Mutations in a minibinder against an acyl-CoA thioesterase

The target is an acyl-CoA thioesterase from Bacilli.

Target sequence: MLEKFKFHADVEVRWAEVDTMGIVFNSHYLTYIDIAVSDYFRKGLEIDILDTTEKDTFTFVLAKSTLEFKQPAKLFDRLQVWCRTRAMRNKRFILEFVIVKEGETSPLLQAEVVYVSYSKEKNGSVPIPDFVRERIKKFEGEHVEG

Starting binder sequence: GLSEAEALALIKALLEEMKKADNPFDIYMAARALYRDFLRRSDDPDDVREMAELFVEVEEVNTPWAKKLMEADDDDDN

Folding the sequences together gives this model.
Amino acid sequence: MLEKFKFHADVEVRWAEVDTMGIVFNSHYLTYIDIAVSDYFRKGLEIDILDTTEKDTFTFVLAKSTLEFKQPAKLFDRLQVWCRTRAMRNKRFILEFVIVKEGETSPLLQAEVVYVSYSKEKNGSVPIPDFVRERIKKFEGEHVEG
Amino acid sequence: GLSEAEALALIKALLEEMKKADNPFDIYMAARALYRDFLRRSDDPDDVREMAELFVEVEEVNTPWAKKLMEADDDDDN
Repeated sequence: MLEKFKFHADVEVRWAEVDTMGIVFNSHYLTYIDIAVSDYFRKGLEIDILDTTEKDTFTFVLAKSTLEFKQPAKLFDRLQVWCRTRAMRNKRFILEFVIVKEGETSPLLQAEVVYVSYSKEKNGSVPIPDFVRERIKKFEGEHVEG
Repeated sequence: GLSEAEALALIKALLEEMKKADNPFDIYMAARALYRDFLRRSDDPDDVREMAELFVEVEEVNTPWAKKLMEADDDDDN
């Protein structure tokens, strides 16, 4: 399951994130995914998304997410949010996520998120910039489609 | 920076502005930055849960607009 993944972010479940049974509310998994996407670009791909967004050289928007909840995360669980680029198209790219407890391989959650490359100046979708496509290909190697 | 109460009030205001906007992108980016800064600073259980739920709403308001952008990228599927 994790053999194609090279990057993960670490998240510890906090008291604020669980219900009275100590189980994480589903809305918080989007938070964990958002943390992982940010870290993936900044630390994995070495792309400063804040800067590229400001300069309109690269930004993206979330167009679709599909989350599959396998097992609940619980208070004080140490989670690894594994992230990779599954595929690149012309103007969109698809990230895949697997959340596991640290030290385990059974997924708590699997997700697929579709992002669209966007330009503020053009007010529309644009092709994934070459430098981004090259960084993703370099990082992911043959595991990325497209 | 903003207090936790001020940040929660601000993201609620940004969410309402997004609902009125034809192009919510700049407002969305501001809301996302505020949300990320809040999560970095806050340990208060009630505030963290409220912020997370508000950010889910921010994403849900932004998604229809973003899906329209996705249409132009379906050439390979026919």

All the complexes here are modeled, so structures and binding outcomes alike are predictions rather than measurements.

We begin in the binder's third helix, changing Ala52 to Leu, Ala66 to Met and Met70 to Asp. The result is a large predicted loss. In the starting design, Ala52 grazes target His28, while Ala66 and Met70 cover a nonpolar patch formed by target Val61, Ala63, Val114 and Val116. The variant cannot be placed reliably. Crowding, or a charge on that patch, could be responsible.

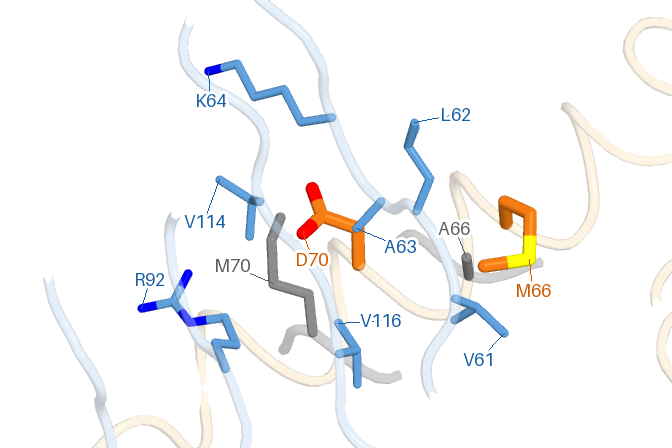
Met70 to Asp and Ala66 to Met near target Val61, Ala63, Val114 and Val116, with old side chains gray, new ones orange and target residues blue. Only one of the repeated predictions is pictured each time, with dashes for its possible hydrogen bonds; the text follows the consensus of the predictions, so the two can differ.

Next, in the binder's second helix, we change Arg32 to His. This is predicted to improve binding. Arginine forms a salt bridge with target Asp34 and a hydrogen bond with Ser38. Histidine gives those up, but hydrogen bonds to Asp34 and rests against it. A compact ring may fit better here, although contacts also shift elsewhere. This variant becomes the incumbent, our best design so far.

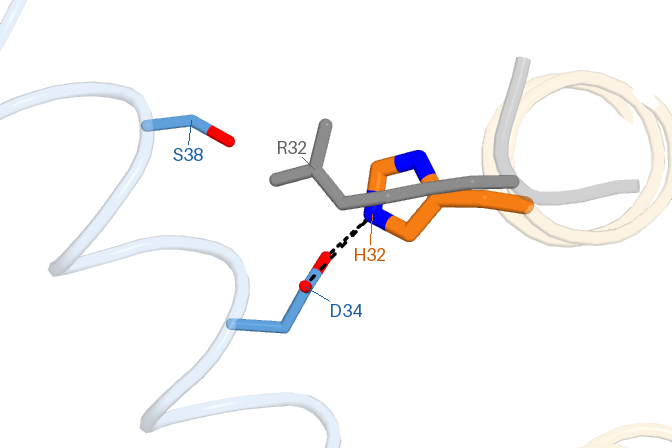
Arg32 to His beside target Asp34 and Ser38.

Now take Tyr35 to Phe in the second helix, Asp43 to Ser in the following loop and Glu59 to Ala in the third helix. The variant ranks far worse, with no dependable binding geometry. Tyr35 normally leans on target Thr31 and hydrogen bonds to it, whereas the other two residues only skim the target. Losing the tyrosine hydroxyl is a plausible cause, but it is not tested alone.

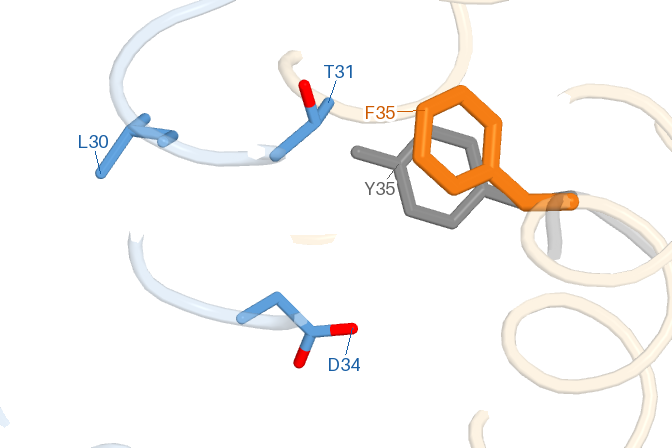
Tyr35 to Phe beside target Leu30, Thr31 and Asp34.

The next variant combines Val48 to Asp and Trp65 to Leu, both in the third helix, with Asp76 to Lys in the tail. We expect a much weaker binder. In the incumbent, Val48 meets target Ala16, Trp65 lies against Val61 and Tyr118, and Asp76 hydrogen bonds to the backbone of Lys91. All these contacts are disturbed at once, and the modeled complex is too uncertain to tell us which matters most.

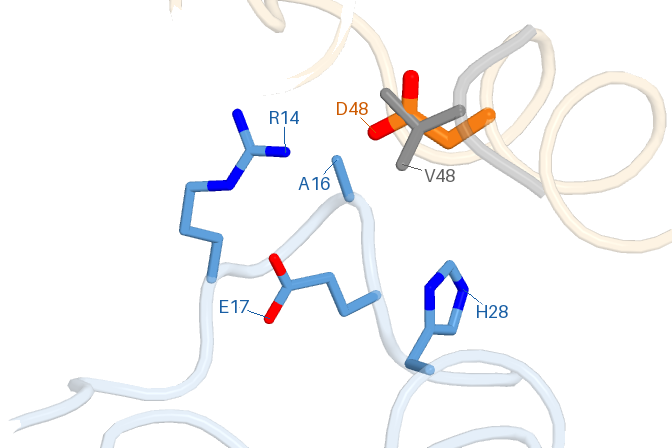
Val48 to Asp near target Arg14, Ala16, Glu17 and His28, with the variant laid onto the earlier design's pose.

What about Trp65 to Tyr on its own? It is predicted to impair binding. Tyrosine stays against target Tyr118 and adds hydrogen bonds to Tyr118 and Asn123, but it loses Val61. The backbone hydrogen bond between binder Leu69 and target Ser125 also goes. Apparently the new polar contacts cannot replace the broad surface of tryptophan.

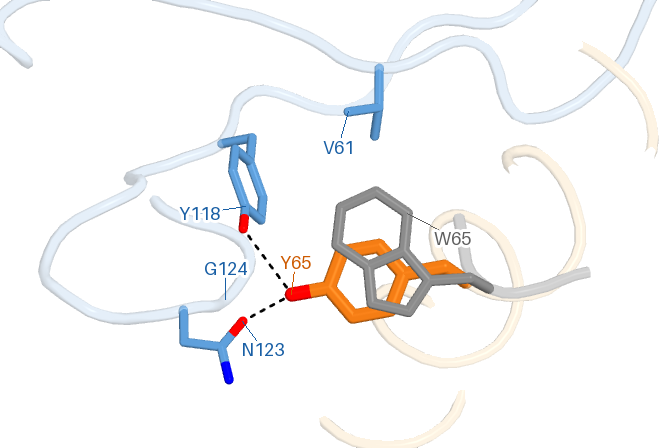
Trp65 to Tyr among target Val61, Tyr118, Asn123 and Gly124.

Near the start of the third helix, we change Pro45 to Phe, and the variant ranks worse. Proline sits against target Ala16. Phenylalanine keeps that contact and reaches the target's Phe25, yet farther along, binder Thr63 leaves target Ala63 and Leu69 loses its bond to Ser125. The larger ring may nudge the whole helix, or proline may help shape its first turn.

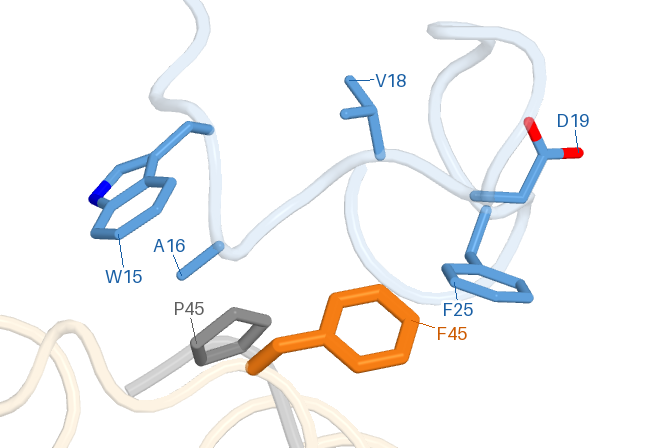
Pro45 to Phe near target Trp15, Ala16, Val18 and Phe25.

Consider Arg36 to Ala in the second helix, together with the loop mutations Asp43 to Trp and Asp73 to Gln. This brings a large predicted loss. Arg36 ordinarily pairs with target Asp34, touches Ile35 and hydrogen bonds to Ser38, while Asp73 pairs with Lys91 and hydrogen bonds to Ser125. No trustworthy complex emerges, perhaps because both charge pairs are removed, though the bulky tryptophan could contribute.

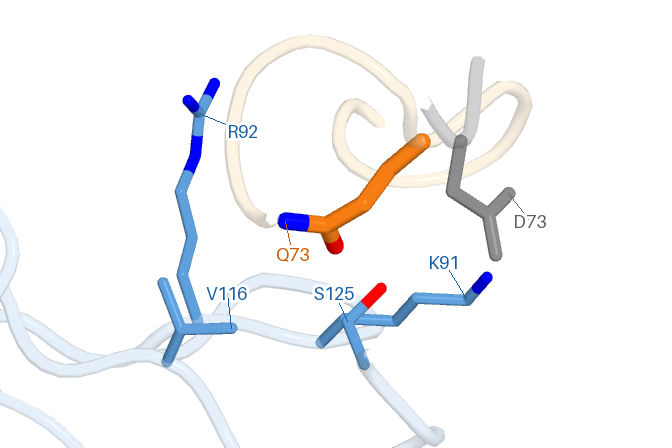
Asp73 to Gln near target Lys91, Arg92, Val116 and Ser125.

Changing Asp26 to Glu, early in the second helix, is predicted to be harmless. In the incumbent, the aspartate only brushes target Lys120, and glutamate does the same. The charge is preserved and the extra length finds no use, so we keep Asp26.

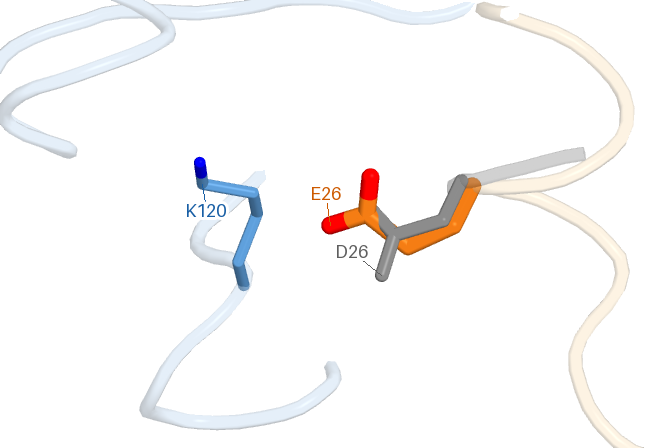
Asp26 to Glu beside target Lys120.

Here we change Leu39 to Phe in the second helix, Ser42 to Pro in the loop and Ala66 to Leu in the third helix. The variant is expected to bind much more weakly. Phe39 extends from target Thr31 to Glu17 and His28. However, Pro42 loses serine's backbone hydrogen bond with target Arg14, and Leu66 keeps Val61 but loses Ala63. The added bulk may unseat the binder, though we cannot divide the blame.

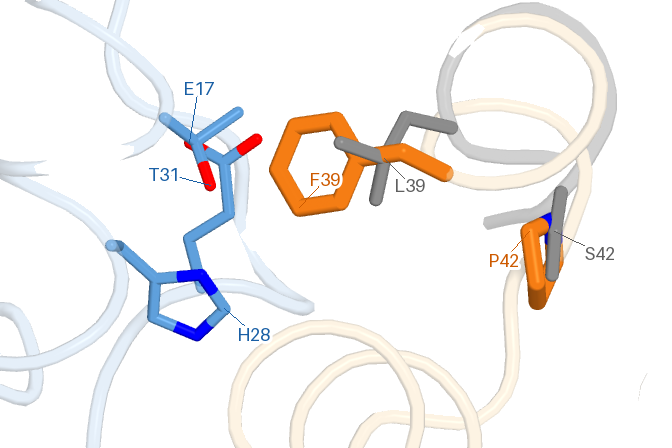
Leu39 to Phe and Ser42 to Pro, with target Glu17, His28 and Thr31.

At the far end of the third helix, we try Lys67 to Gln, Met70 to Phe and Glu71 to Lys. The ranking is essentially unchanged. Gln67 adds a hydrogen bond to the backbone of target Ala63. Phe70 trades Ala63 for Val114 while keeping Arg92 and Val116, and position 71 stays clear of the target. This looks like an even exchange, and the incumbent stands.

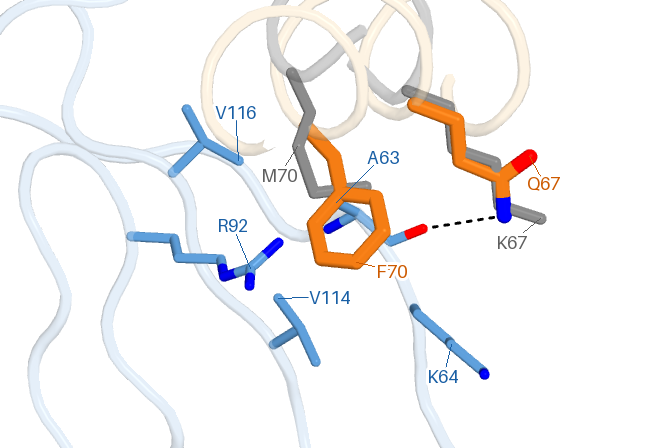
Met70 to Phe and Lys67 to Gln near target Ala63, Arg92, Val114 and Val116.

Now we change Arg36 to Glu, with nothing else. This is predicted to be very harmful. The salt bridge with target Asp34 disappears, along with the contacts to Ile35 and Ser38, and a negative charge now sits close to Asp34. Lost attraction and new repulsion probably both contribute.

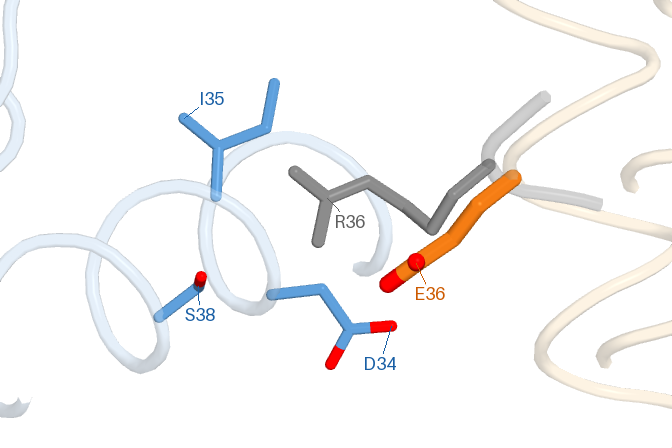
Arg36 to Glu facing target Asp34, Ile35 and Ser38.

In the third helix, Asn62 to Gln gives a predicted gain. Asparagine has no lasting contact with the target, and the longer glutamine only just reaches Val61. That hardly explains the result, although glutamine is generally more comfortable in a helix. We carry Gln62 forward alongside His32.

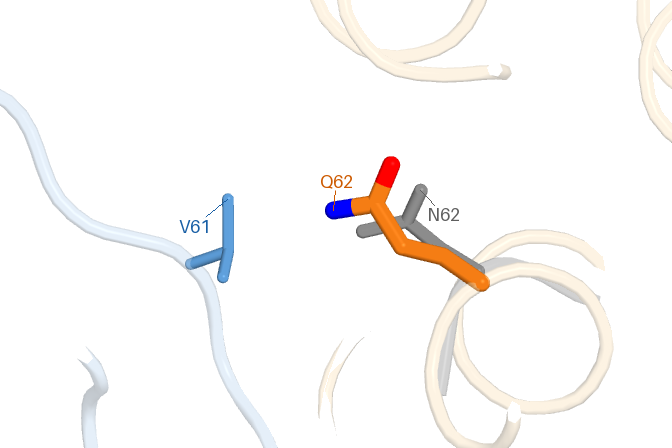
Asn62 to Gln near target Val61.

Our next mutations are Arg36 to Met, Ala52 to Ser and Leu69 to Ile. Together they are predicted to impair binding. Met36 touches target Asp34 but can offer neither the salt bridge nor the hydrogen bond to Ser38. Ser52 remains marginal. Ile69 stays against target Tyr118 and Gly124, but its backbone hydrogen bond with Ser125 becomes simple contact. The missing arginine is a reasonable suspect, without being isolated here.

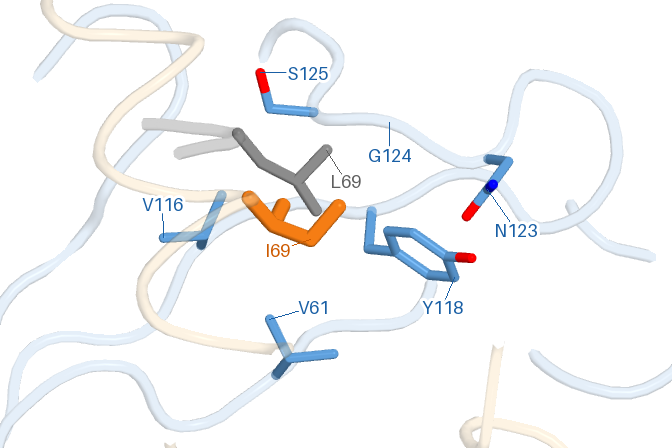
Leu69 to Ile among target Tyr118, Gly124 and Ser125.

We then combine Leu39 to Ile and Arg40 to Ala, in the second helix, with Thr63 to Ala in the third. This variant ranks better. Ile39 keeps the backbone hydrogen bond with target Arg14 but lets go of Thr31. Ala40 grazes Arg14, where arginine had no stable contact, and position 63 remains peripheral. Removing a positive charge near Arg14 might help, but the contacts offer no clear explanation. All three mutations enter the incumbent.

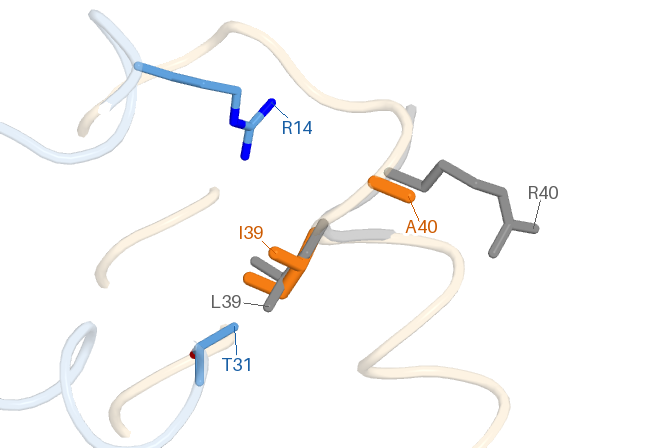
Leu39 to Ile and Arg40 to Ala near target Arg14 and Thr31.

Take Arg36 to Met and Met70 to Phe, this time with Asp75 to Gly in the tail. We see a large predicted loss. Met36 touches target Asp34 and Ile35 without arginine's polar bonds, and binder His32 no longer rests against Asp34. Phe70 keeps target Val116 but loses Arg92, and position 75 stays out of contact. Since Phe70 was tolerated in another combination, suspicion again leans toward position 36.

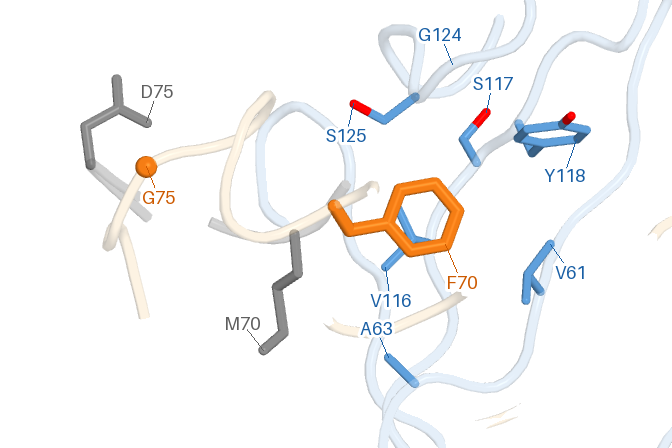
Met70 to Phe and Asp75 to Gly, with target Val61, Ala63, Val116 and Tyr118.

In the binder's first helix, Lys19 to Arg leaves predicted binding about where it was. Neither side chain engages the target, and both are positive, so there is little reason for a difference. Lys19 stays.

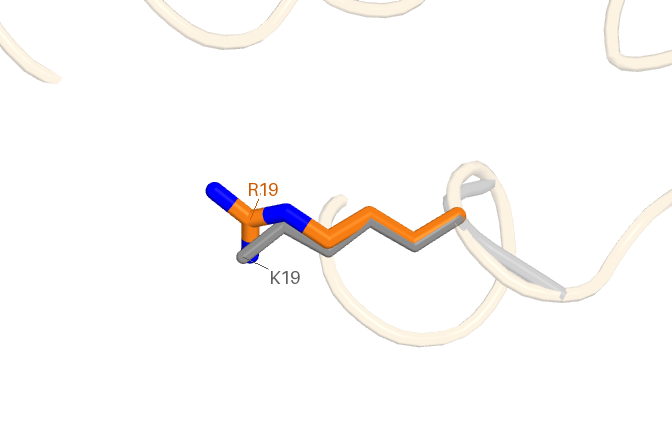
Lys19 to Arg, with no target residue close enough to be drawn.

Back in the loop between the second and third helices, Asp43 to Arg is predicted to be harmless. Aspartate skims target Arg14 and Ala16, and arginine skims only Ala16. Even a charge reversal seems to matter little at this edge, and the incumbent is unchanged.

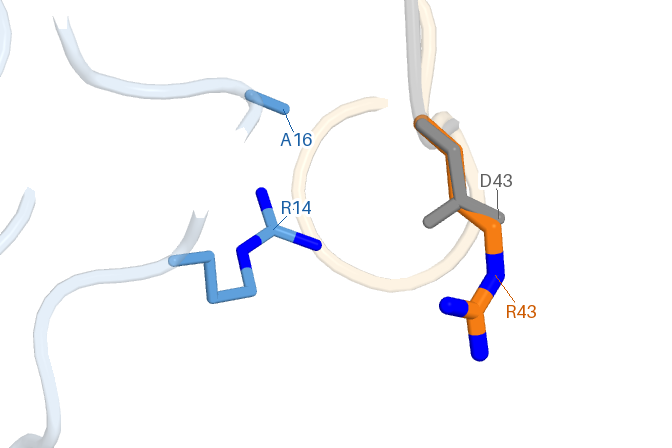
Asp43 to Arg near target Arg14 and Ala16.

One residue along, we change Asp44 to Met, and the variant ranks far worse. Aspartate has only a glancing contact with target Ala16, and methionine has no persistent one. Elsewhere, binder Arg36 loses target Ile35 and Ser38, and binder Phe25 loses Thr53. Aspartates often cap the start of a helix, so Asp44 may hold the third helix in position, though that is an inference.

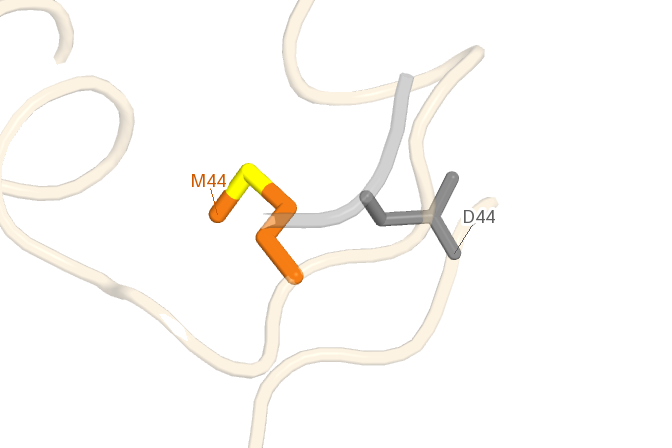
Asp44 to Met, with the old binder laid onto the new pose and no target residue close enough to be drawn.

The best design overall carries Arg32 to His, Leu39 to Ile, Arg40 to Ala, Asn62 to Gln and Thr63 to Ala. It is expected to be a far stronger binder than the start, and its interface is modeled with confidence.

Final binder sequence: GLSEAEALALIKALLEEMKKADNPFDIYMAAHALYRDFIARSDDPDDVREMAELFVEVEEVQAPWAKKLMEADDDDDN

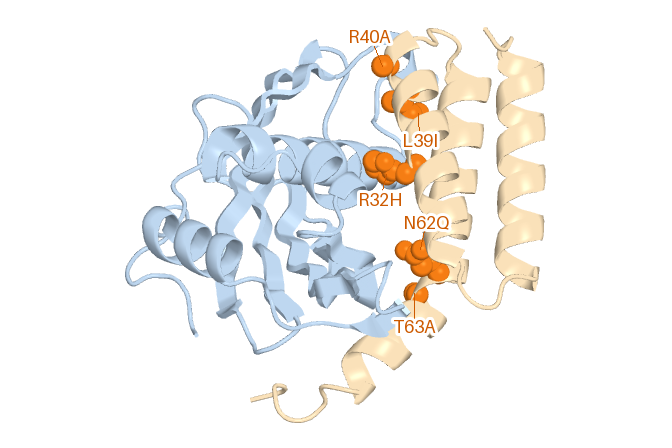
The whole final complex, with the target pale blue, the binder pale orange and side chains that differ from the start as orange spheres.

So what does this target want? Around its Asp34, the predictions favor histidine at binder position 32 and a positive arginine at 36, with Tyr35 hydrogen bonding to target Thr31 nearby. On the target's strands, they favor the broad ring of Trp65 over Val61 and Tyr118. Binder Phe25, Ala66, Leu69 and Met70 complete that largely nonpolar surface. At the edges, the binder backbone at 39 and 42 meets target Arg14, and the acidic tail lies along target Lys91 and Arg92. Many of these supporting residues are never mutated alone, so their individual importance is less certain.

The predictions also favor Gln62 and, as a group, Ile39, Ala40 and Ala63, while leaving some freedom at 19, 26 and 43. They argue against an acid at 36, tyrosine at 65, phenylalanine at 45 and methionine at 44, and more tentatively against removing the charge at 36 or adding bulk at 66. In these models, extra contacts do not guarantee a gain, and a residue that scarcely meets the target can still be worth keeping.